# Side-chain replacements in a minibinder for a rubrerythrin domain protein

The target was a rubrerythrin diiron-binding domain-containing protein from unclassified Candidatus Aminicenantes.

Target sequence: MNIPNFLNLATELETEISRLYEQIADASGDPPIGARLKSIANEEINHANTIRSGLKYFEGLPDLFAGATMDESELRTGLEEIRRFRRSLASGKVRLLDNLQKLLEFEKRYERVHISASMKITDPGLKQLFAGLAKGDQSHIENLKILIESLGGGA

Starting binder sequence: SRIEEIEERIEKFERSDDGEFRGFATFAELLLEDVRESDDPESRERTLDRMDKFLDLQEEENQ

Structure prediction before any mutation:
């Protein structure tokens, strides 16, 4: 997959996980946890906006990234799993602890994807973009672990 | 300096009510960090030139 299409797919991912955080927050029944999850959802929208700016940067310049290809398989799998999970929330009784553990799984996958992208991309700006996204994923992982522990779960 | 002038231009977007402009500021700051860390004068200059064009486009959008 070329870099612009990979960036579009990464933007979809950030948007979908933001929606998932919002859904879980709304269903949480725990106002402090709900507020924390909505704060993370807003951070994911900022990530989507940052990737869009990277896309504009790339498209507005001479094609210095020609021939670079990205493996989109983990992103596509992640998107399919998020969308499937979001549908299950609309139809079912899923416990808050189970929802938080699922979010943790998604964040760990996305951290791996963003780190891998930062290692494969040669343009310094795009490398830093994905390195920054991976840092955000790490922060969300730590926040989720704290919330999971507060509910008596093992992270 | 050119870097300081670009920093000042980016800062105006950091304070925007618009999340897309704040996202632009975040990305532009990542580019600028790379410039500061680079040991290659030609690479730095190319990135600063790209940043100027990118800032011009975003400032045009912010009108």
């Amino acid at each position: 997959m070329n870099i612009p299409n990979f960036l579009n797919l990464a933007t979809e991912l950030e948007t979908e996980i933001s929606r998932l955080y919002e859904q879980i927050a709304d269903a949480s029944g725990d106002p402090p946890i709900g507020a924390r999850l909505k704060s993370i959802a807003n951070e994911e929208i900022n990530h989507a906006n940052t990737i869009r700016s990277g896309l504009k940067y790339f498209e507005g310049l001479p094609d210095l990234f020609a021939g670079a290809t990205m493996d989109e398989s983990e992103l596509r799998t992640g998107l399919e799993e998020i969308r499937r999970f979001r549908r299950s929330l609309a139809s079912g009784k899923v416990r808050l602890l189970d929802n938080l553990q699922k979010l943790l799984e998604f964040e760990k996958r996305y951290e791996r994807v963003h780190i891998s992208a930062s290692m494969k991309i040669t343009d310094p700006g795009l490398k830093q973009l994905f390195a920054g996204l991976a840092k955000g994923d790490q922060s969300h992982i730590e926040n989720l672990k704290i919330l999971i522990e507060s509910l008596g779960g093992g992270a | 300096s050119r870097i300081e002038e670009i920093e000042e231009r980016i800062e105006k977007f950091e304070r925007s009510d618009d999340g897309e402009f704040r996202g632009f500021a975040t990305f532009a700051e990542l580019l600028l960090e790379d410039v500061r860390e680079s040991d290659d004068p030609e690479s730095r200059e190319r990135t600063l030139d790209r940043m100027d064009k990118f800032l011009d486009l975003q400032e045009e959008e912010n009108q």

All structures and binding effects here were computed, and experiments would be needed to confirm them.

## Design 1: Gly23 to Asn

Replacing the binder's Gly23 with Asn was a predicted loss for binding. The glycine, in helix 2, had grazed target residues Asn46, Asn49, Thr50 and Ser53. With asparagine, the binder could not be placed reliably, perhaps because this spot had little room for a side chain. The starting binder remained the current lead.

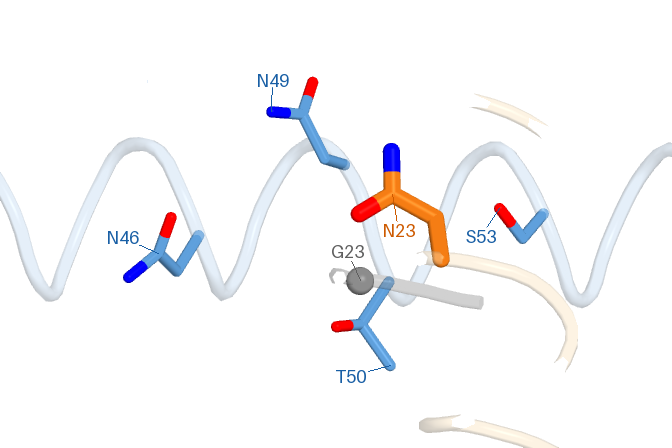
Gly23 to Asn, with the old residue in gray, the new one in orange, and target Asn46, Asn49, Thr50 and Ser53 in blue. The close-ups each come from a single predicted structure, whose polar contacts are dashed; only those that persist from model to model count as bonds in the text.

## Design 2: Asp34 to Glu

In comparison to the current lead, the binder carrying Asp34 to Glu showed a large gain in predicted affinity. In helix 2, aspartate had rested against the target's Pro124. Glutamate kept that contact and also reached target Gln128, which gained a hydrogen bond from the binder's Glu33. The charge was unchanged, so the extra reach probably mattered. This design became the current lead.

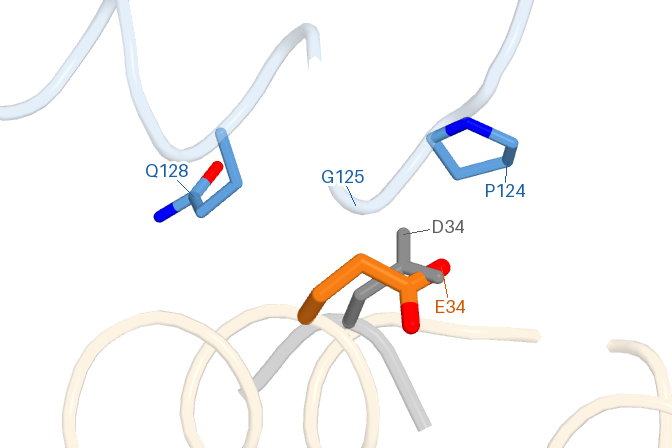
Asp34 to Glu, shown with target Pro124, Gly125 and Gln128.

## Design 3: Phe54 to Tyr

With the current lead as the baseline, Phe54 to Tyr sharply lowered predicted affinity. The phenylalanine in helix 3 had lain against target Lys56 and Tyr57. Tyrosine kept the Tyr57 contact and hydrogen-bonded to the backbone of target Ser53, but left Lys56. Binder Glu33 also lost its bond to target Gln128. The added hydroxyl apparently did not repay the lost packing, and Phe54 stayed.

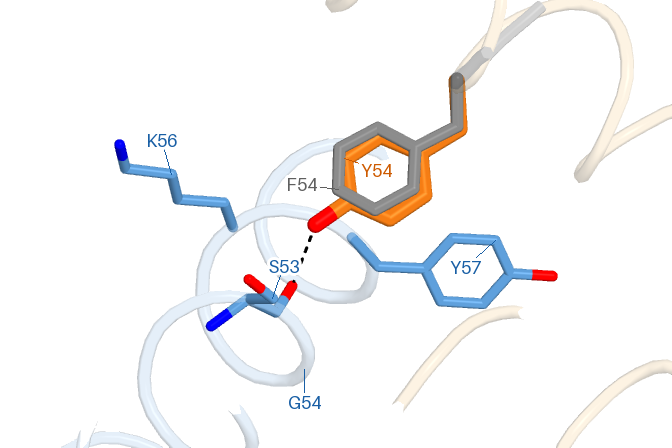
Phe54 to Tyr, shown with target Ser53, Gly54, Lys56 and Tyr57.

## Design 4: Arg50 to Ile

Arg50 to Ile was a large predicted loss for binding. Both side chains packed from helix 3 against target Tyr57 and Leu61, although the bond between binder Glu33 and target Gln128 disappeared. Simply touching those residues seemed insufficient, suggesting a role for arginine's length or its flat, charged guanidinium group. Arg50 was kept.

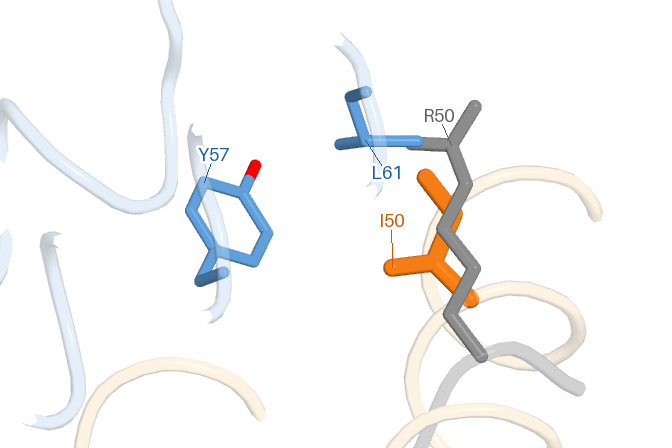
Arg50 to Ile, shown with target Tyr57 and Leu61.

## Design 5: Glu20 to Arg

Compared with the current lead, the binder carrying Glu20 to Arg showed a loss of predicted affinity. Either residue at this helix 2 position only brushed target Asn49 and Ser53. The charge was reversed, but the contacts did not explain the decline. The current lead was unchanged.

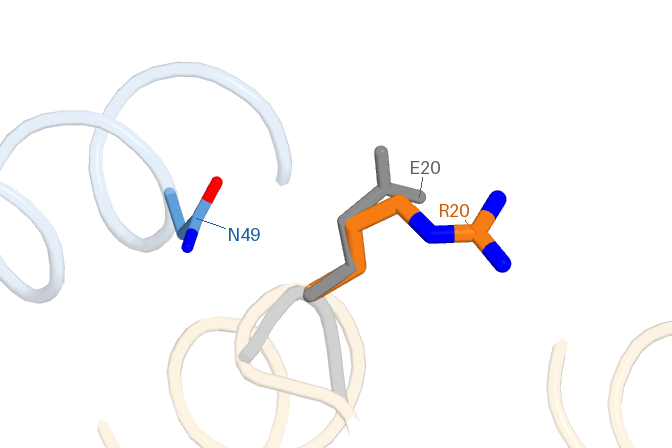
Glu20 to Arg, shown with target Asn49.

## Design 6: Arg22 to Met

Taking the current lead as the baseline, Arg22 to Met greatly lowered computed affinity. Methionine, like arginine, made only glancing contact from helix 2 with target Asn46, while binder Arg50 gained packing against target Leu64. The replacement removed a positive charge, but nothing in these contacts accounted for so large a drop. Arg22 stayed.

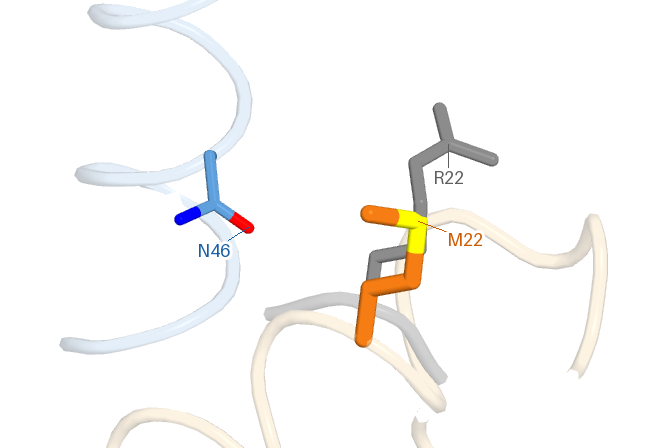
Arg22 to Met, shown with target Asn46.

## Design 7: Arg50 to Leu

Arg50 to Leu was a large loss for predicted binding. Arginine had packed against target Tyr57 and Leu61, whereas the leucine version gave no dependable model of the complex. As with isoleucine, a shorter, purely nonpolar side chain appeared to be a poor substitute. The replacement was discarded.

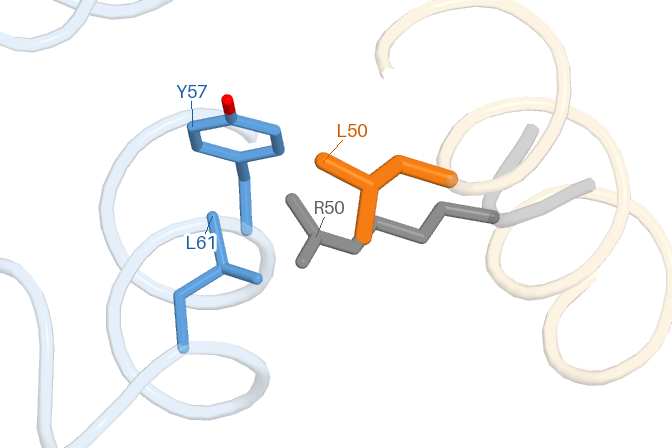
Arg50 to Leu, shown with target Tyr57 and Leu61.

## Design 8: Arg50 to Lys

In comparison to the current lead, the binder carrying Arg50 to Lys showed a steep loss of predicted affinity. Lysine preserved the positive charge, yet arginine's packing against target Tyr57 and Leu61 gave way to an uncertain binding position. Together, the replacements here pointed to the guanidinium group, which can lie flat against aromatic rings and donate hydrogen bonds. Arg50 was retained.

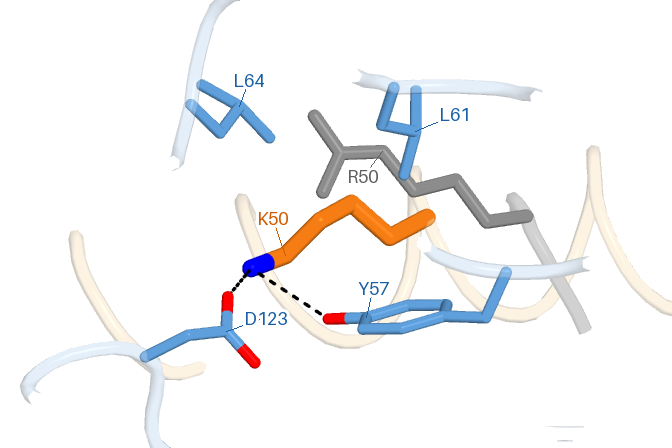
Arg50 to Lys, shown with target Tyr57, Leu61, Leu64 and Asp123.

## Design 9: Leu31 to Lys

With the current lead as the baseline, Leu31 to Lys raised predicted affinity. Leucine in helix 2 had contacted target Tyr57 and Gly125. Lysine still lay against Tyr57 and formed a salt bridge with target Asp123, so its hydrocarbon stem and charged tip both seemed useful.

Binder Glu34 gained a hydrogen bond to the backbone of target Gly125 but came close to the like-charged Asp123, a repulsion that the lysine may have softened. Hydrogen bonds from binder Thr26 and Glu33 to target Asn46 and Gln128, respectively, were lost. This design became the current lead.

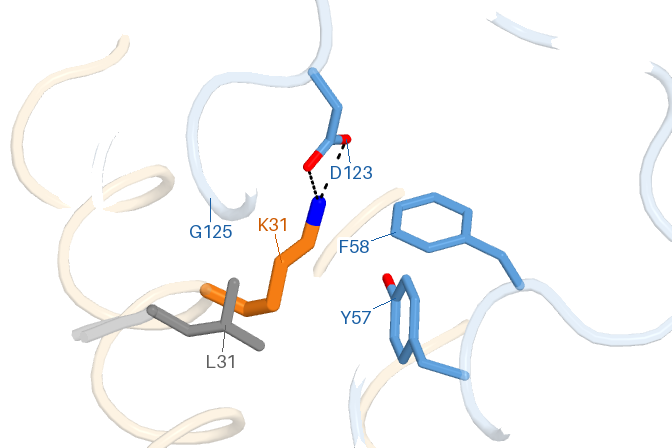
Leu31 to Lys, shown with target Tyr57, Phe58, Asp123 and Gly125.

## Design 10: Phe54 to Val

Phe54 to Val was a predicted loss for binding. The smaller valine touched target Tyr57 but no longer Lys56. Binder Met51 gained packing against Tyr57, and binder Arg50 bonded to the target backbone at Tyr57 and Glu59, without making up the difference. Tyrosine had also given up Lys56, suggesting that this contact mattered. Phe54 stayed.

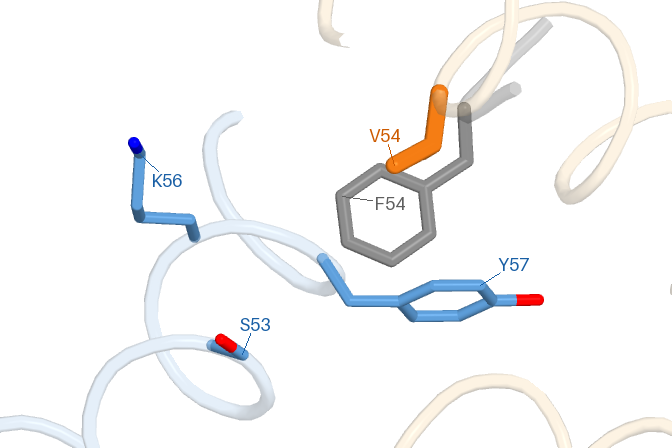
Phe54 to Val, shown with target Ser53, Lys56 and Tyr57.

## Design 11: Glu33 to Asp

Relative to the current lead, the binder carrying Glu33 to Asp showed essentially no change in predicted affinity. By now this helix 2 glutamate had no persistent contact with the target, and aspartate made none either, which probably explained why shortening it mattered little. Glu33 was kept.

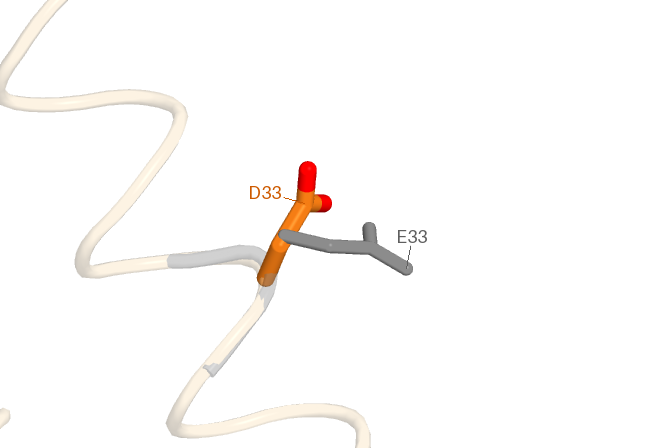
Glu33 to Asp, with no target residue close enough to be drawn.

## Design 12: Leu30 to Tyr

With the current lead as the baseline, Leu30 to Tyr lowered modelled affinity. Leucine in helix 2 had sat against target Gln128 and Leu129. Tyrosine kept both and added target Gly125, while binder Phe27 gained contact with Leu129. The broader contact did not explain the loss, though a bulky ring with a polar tip may have fitted less well. Leu30 stayed.

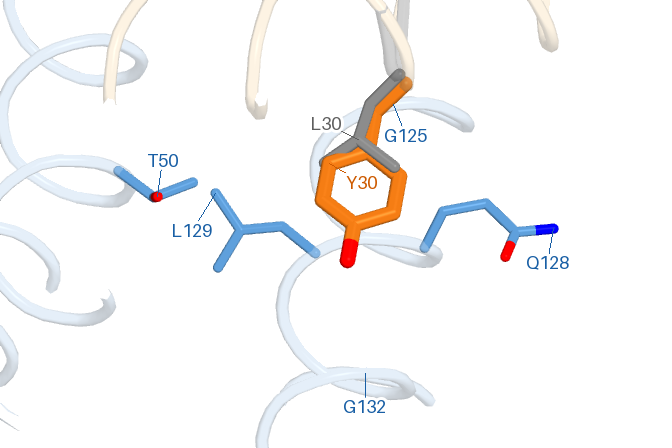
Leu30 to Tyr, shown with target Thr50, Gly125, Gln128, Leu129 and Gly132.

## Design 13: Glu20 to Arg, Phe24 to Asp and Leu57 to Glu

Glu20 to Arg, Phe24 to Asp and Leu57 to Glu were together a predicted gain for binding. In helix 2, Asp24 kept phenylalanine's backbone hydrogen bond to target Ser53 and added one through its side chain. Arg20 skimmed target Asn49 and Ser53 as glutamate had, but lost a faint contact with target Arg52. Binder position 57, in helix 3, had no lasting target contact before or after.

Elsewhere, the backbone of binder Gly23 bonded to target Ser53, binder Phe27 packed against target Leu129, and binder Arg50 bonded to the backbone of target Tyr57. The added bonding around Ser53 was a plausible contributor, but no single replacement could be credited, and Arg20 alone had been unfavorable in an earlier lead. All three were carried into the new current lead.

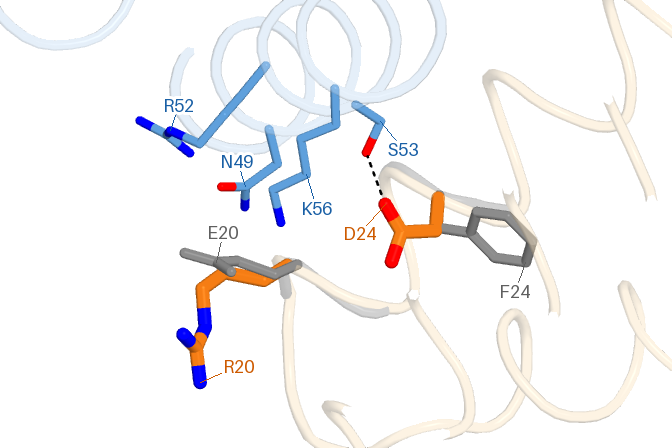
Glu20 to Arg and Phe24 to Asp, shown with target Asn49, Arg52, Ser53 and Lys56.

## Design 14: Phe27 to Tyr

In comparison to the current lead, the binder carrying Phe27 to Tyr showed a large loss of predicted affinity. From helix 2, phenylalanine had nestled among target Ser53, Gly54, Tyr57, Leu126 and Leu129. Tyrosine kept these contacts, added target Phe58 and Gly125, and hydrogen-bonded to target Asp123. Binder Asp24 also gained a salt bridge with target Lys56. These additions left the loss unexplained, although burying a hydroxyl in a snug, largely nonpolar site could have been costly. Phe27 stayed.

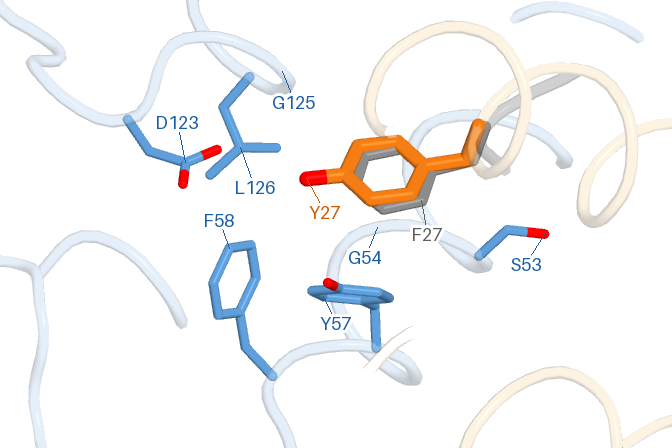
Phe27 to Tyr, shown with target Ser53, Gly54, Tyr57, Phe58, Asp123, Gly125 and Leu126.

## Design 15: Lys31 to Leu

Against the current lead as the baseline, Lys31 to Leu lowered predicted affinity. Leucine kept target Tyr57 and regained Gly125, but gave up the salt bridge to Asp123. Binder Glu34 traded its bond to Gly125 and its closeness to Asp123 for packing against target Gln128. Binder Phe27 lost target Leu126, while binder Phe54 gained target Ser53. The reversal supported the value of a positive charge near Asp123, and Lys31 was retained.

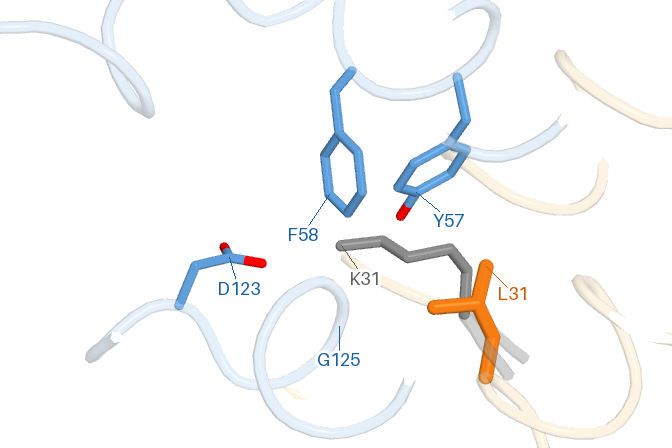
Lys31 to Leu, shown with target Tyr57, Phe58, Asp123 and Gly125.

## Design 16: Gly23 to Leu

Gly23 to Leu was a large predicted loss for binding. Glycine's backbone had hydrogen-bonded to target Ser53, but with leucine no reliable arrangement of the complex emerged. Since polar asparagine had also been unfavorable, lack of space seemed the likeliest cause. Gly23 was kept.

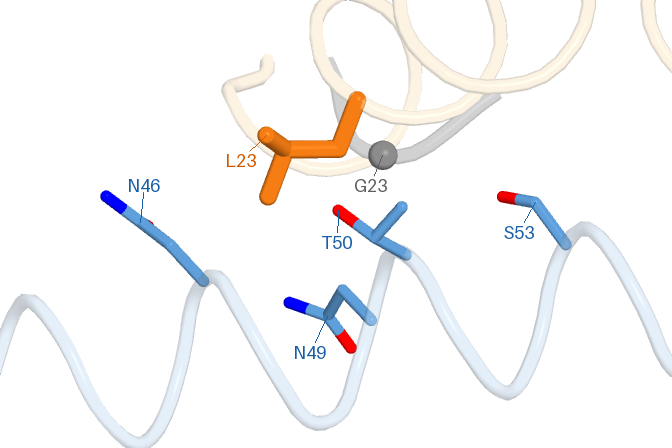
Gly23 to Leu, shown with target Asn46, Asn49, Thr50 and Ser53.

## Design 17: Glu45 to Lys

Compared with the current lead, the binder carrying Glu45 to Lys showed about the same predicted affinity. Neither residue at this helix 3 position engaged the target consistently, which probably made the charge reversal tolerable. Binder Arg50 lost its bond to the backbone of target Glu59 at no evident cost. Glu45 stayed.

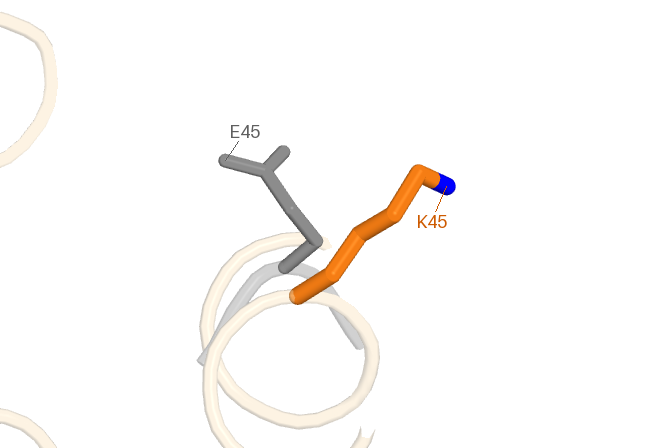
Glu45 to Lys, with no target residue close enough to be drawn.

## Design 18: Gly19 to His

With the current lead as the baseline, Gly19 to His lowered predicted affinity. Glycine in helix 2 had made a backbone hydrogen bond to target Asn49. Histidine instead leaned on target Ile45 and bonded to target Asn46. Making room for the ring may have cost a better-placed backbone interaction. Gly19 was retained.

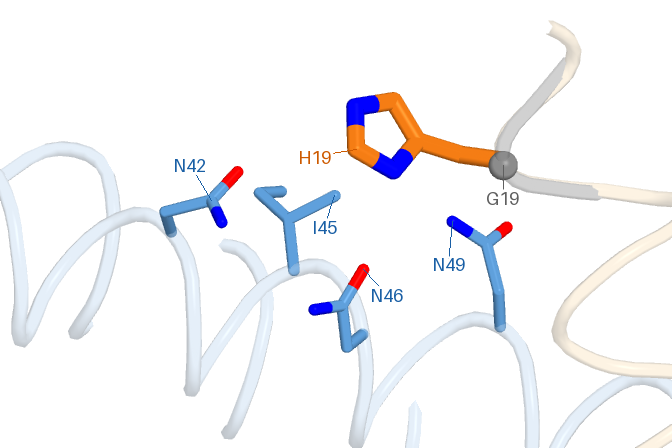
Gly19 to His, shown with target Asn42, Ile45, Asn46 and Asn49.

## Design 19: Thr26 to Ala

Thr26 to Ala was predicted to be binding-neutral. Alanine preserved threonine's packing from helix 2 against target Thr50, suggesting that a methyl group sufficed. Target Lys56 gained a salt bridge with binder Asp24 and a hydrogen bond with binder Gln58, without a clear net benefit. Thr26 stayed.

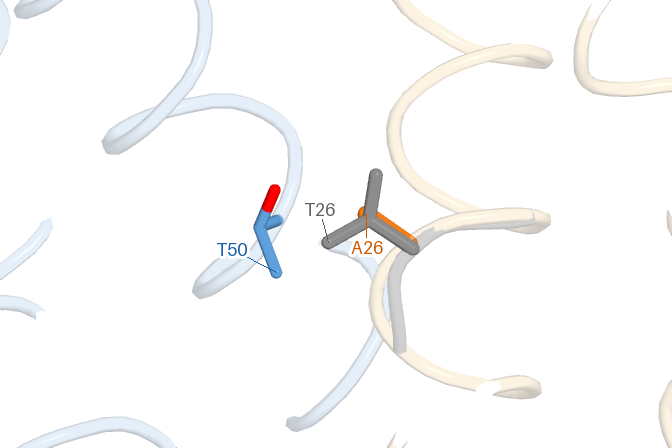
Thr26 to Ala, shown with target Thr50.

## The best binder

Design 13 was the best overall, with a confidently modelled interface and far better predicted binding than the starting binder. It carried Glu20 to Arg, Phe24 to Asp, Leu31 to Lys, Asp34 to Glu and Leu57 to Glu.

Final binder sequence: SRIEEIEERIEKFERSDDGRFRGDATFAELKLEEVRESDDPESRERTLDRMDKFLDEQEEENQ

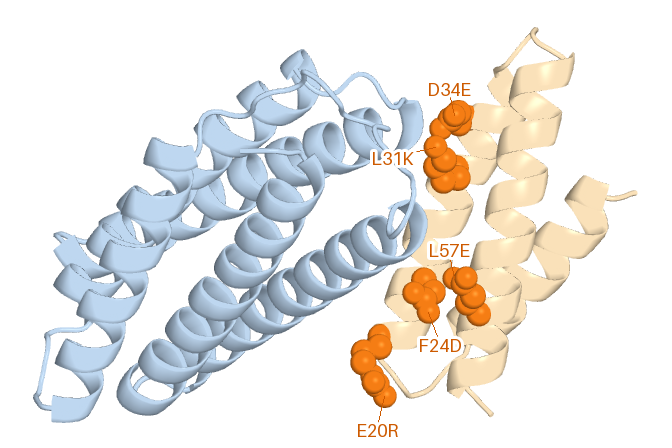
The final complex, with the target in pale blue, the binder in pale orange and the side chains that differed from the start as orange spheres.

## What the predictions favored for this target

The interface centered on target Tyr57, which was contacted by binder Phe27, Lys31, Arg50 and Phe54. The predictions favored phenylalanine at binder position 27, reaching target Leu126 and Leu129, and at position 54, spanning target Lys56 and Tyr57. Leucine suited position 30, beside target Gln128 and Leu129. Tyrosine was unfavorable at all three positions, even when it added contacts, as was the smaller valine at 54.

Among the binder's charged residues, the predictions favored lysine at 31 to pair with target Asp123, glutamate over aspartate at 34 beside target Pro124 and Gly125, and arginine at 50 against target Tyr57 and Leu61, where lysine, leucine and isoleucine all fared much worse. Arg22 was preferred to methionine for unclear reasons. Binder Glu61 paired with target Lys56 in the final model but was never varied.

Along the target helix bearing Asn49 and Ser53, the predictions favored glycine at binder positions 19 and 23, where the backbone made hydrogen bonds and the bulkier residues tried were detrimental. Asp24 complemented target Ser53, though it was tested only in combination. Binder positions 26, 33 and 45 tolerated their replacements, so the main things to avoid were crowding the glycine sites, adding hydroxyls to the packed phenylalanines and giving up Arg50.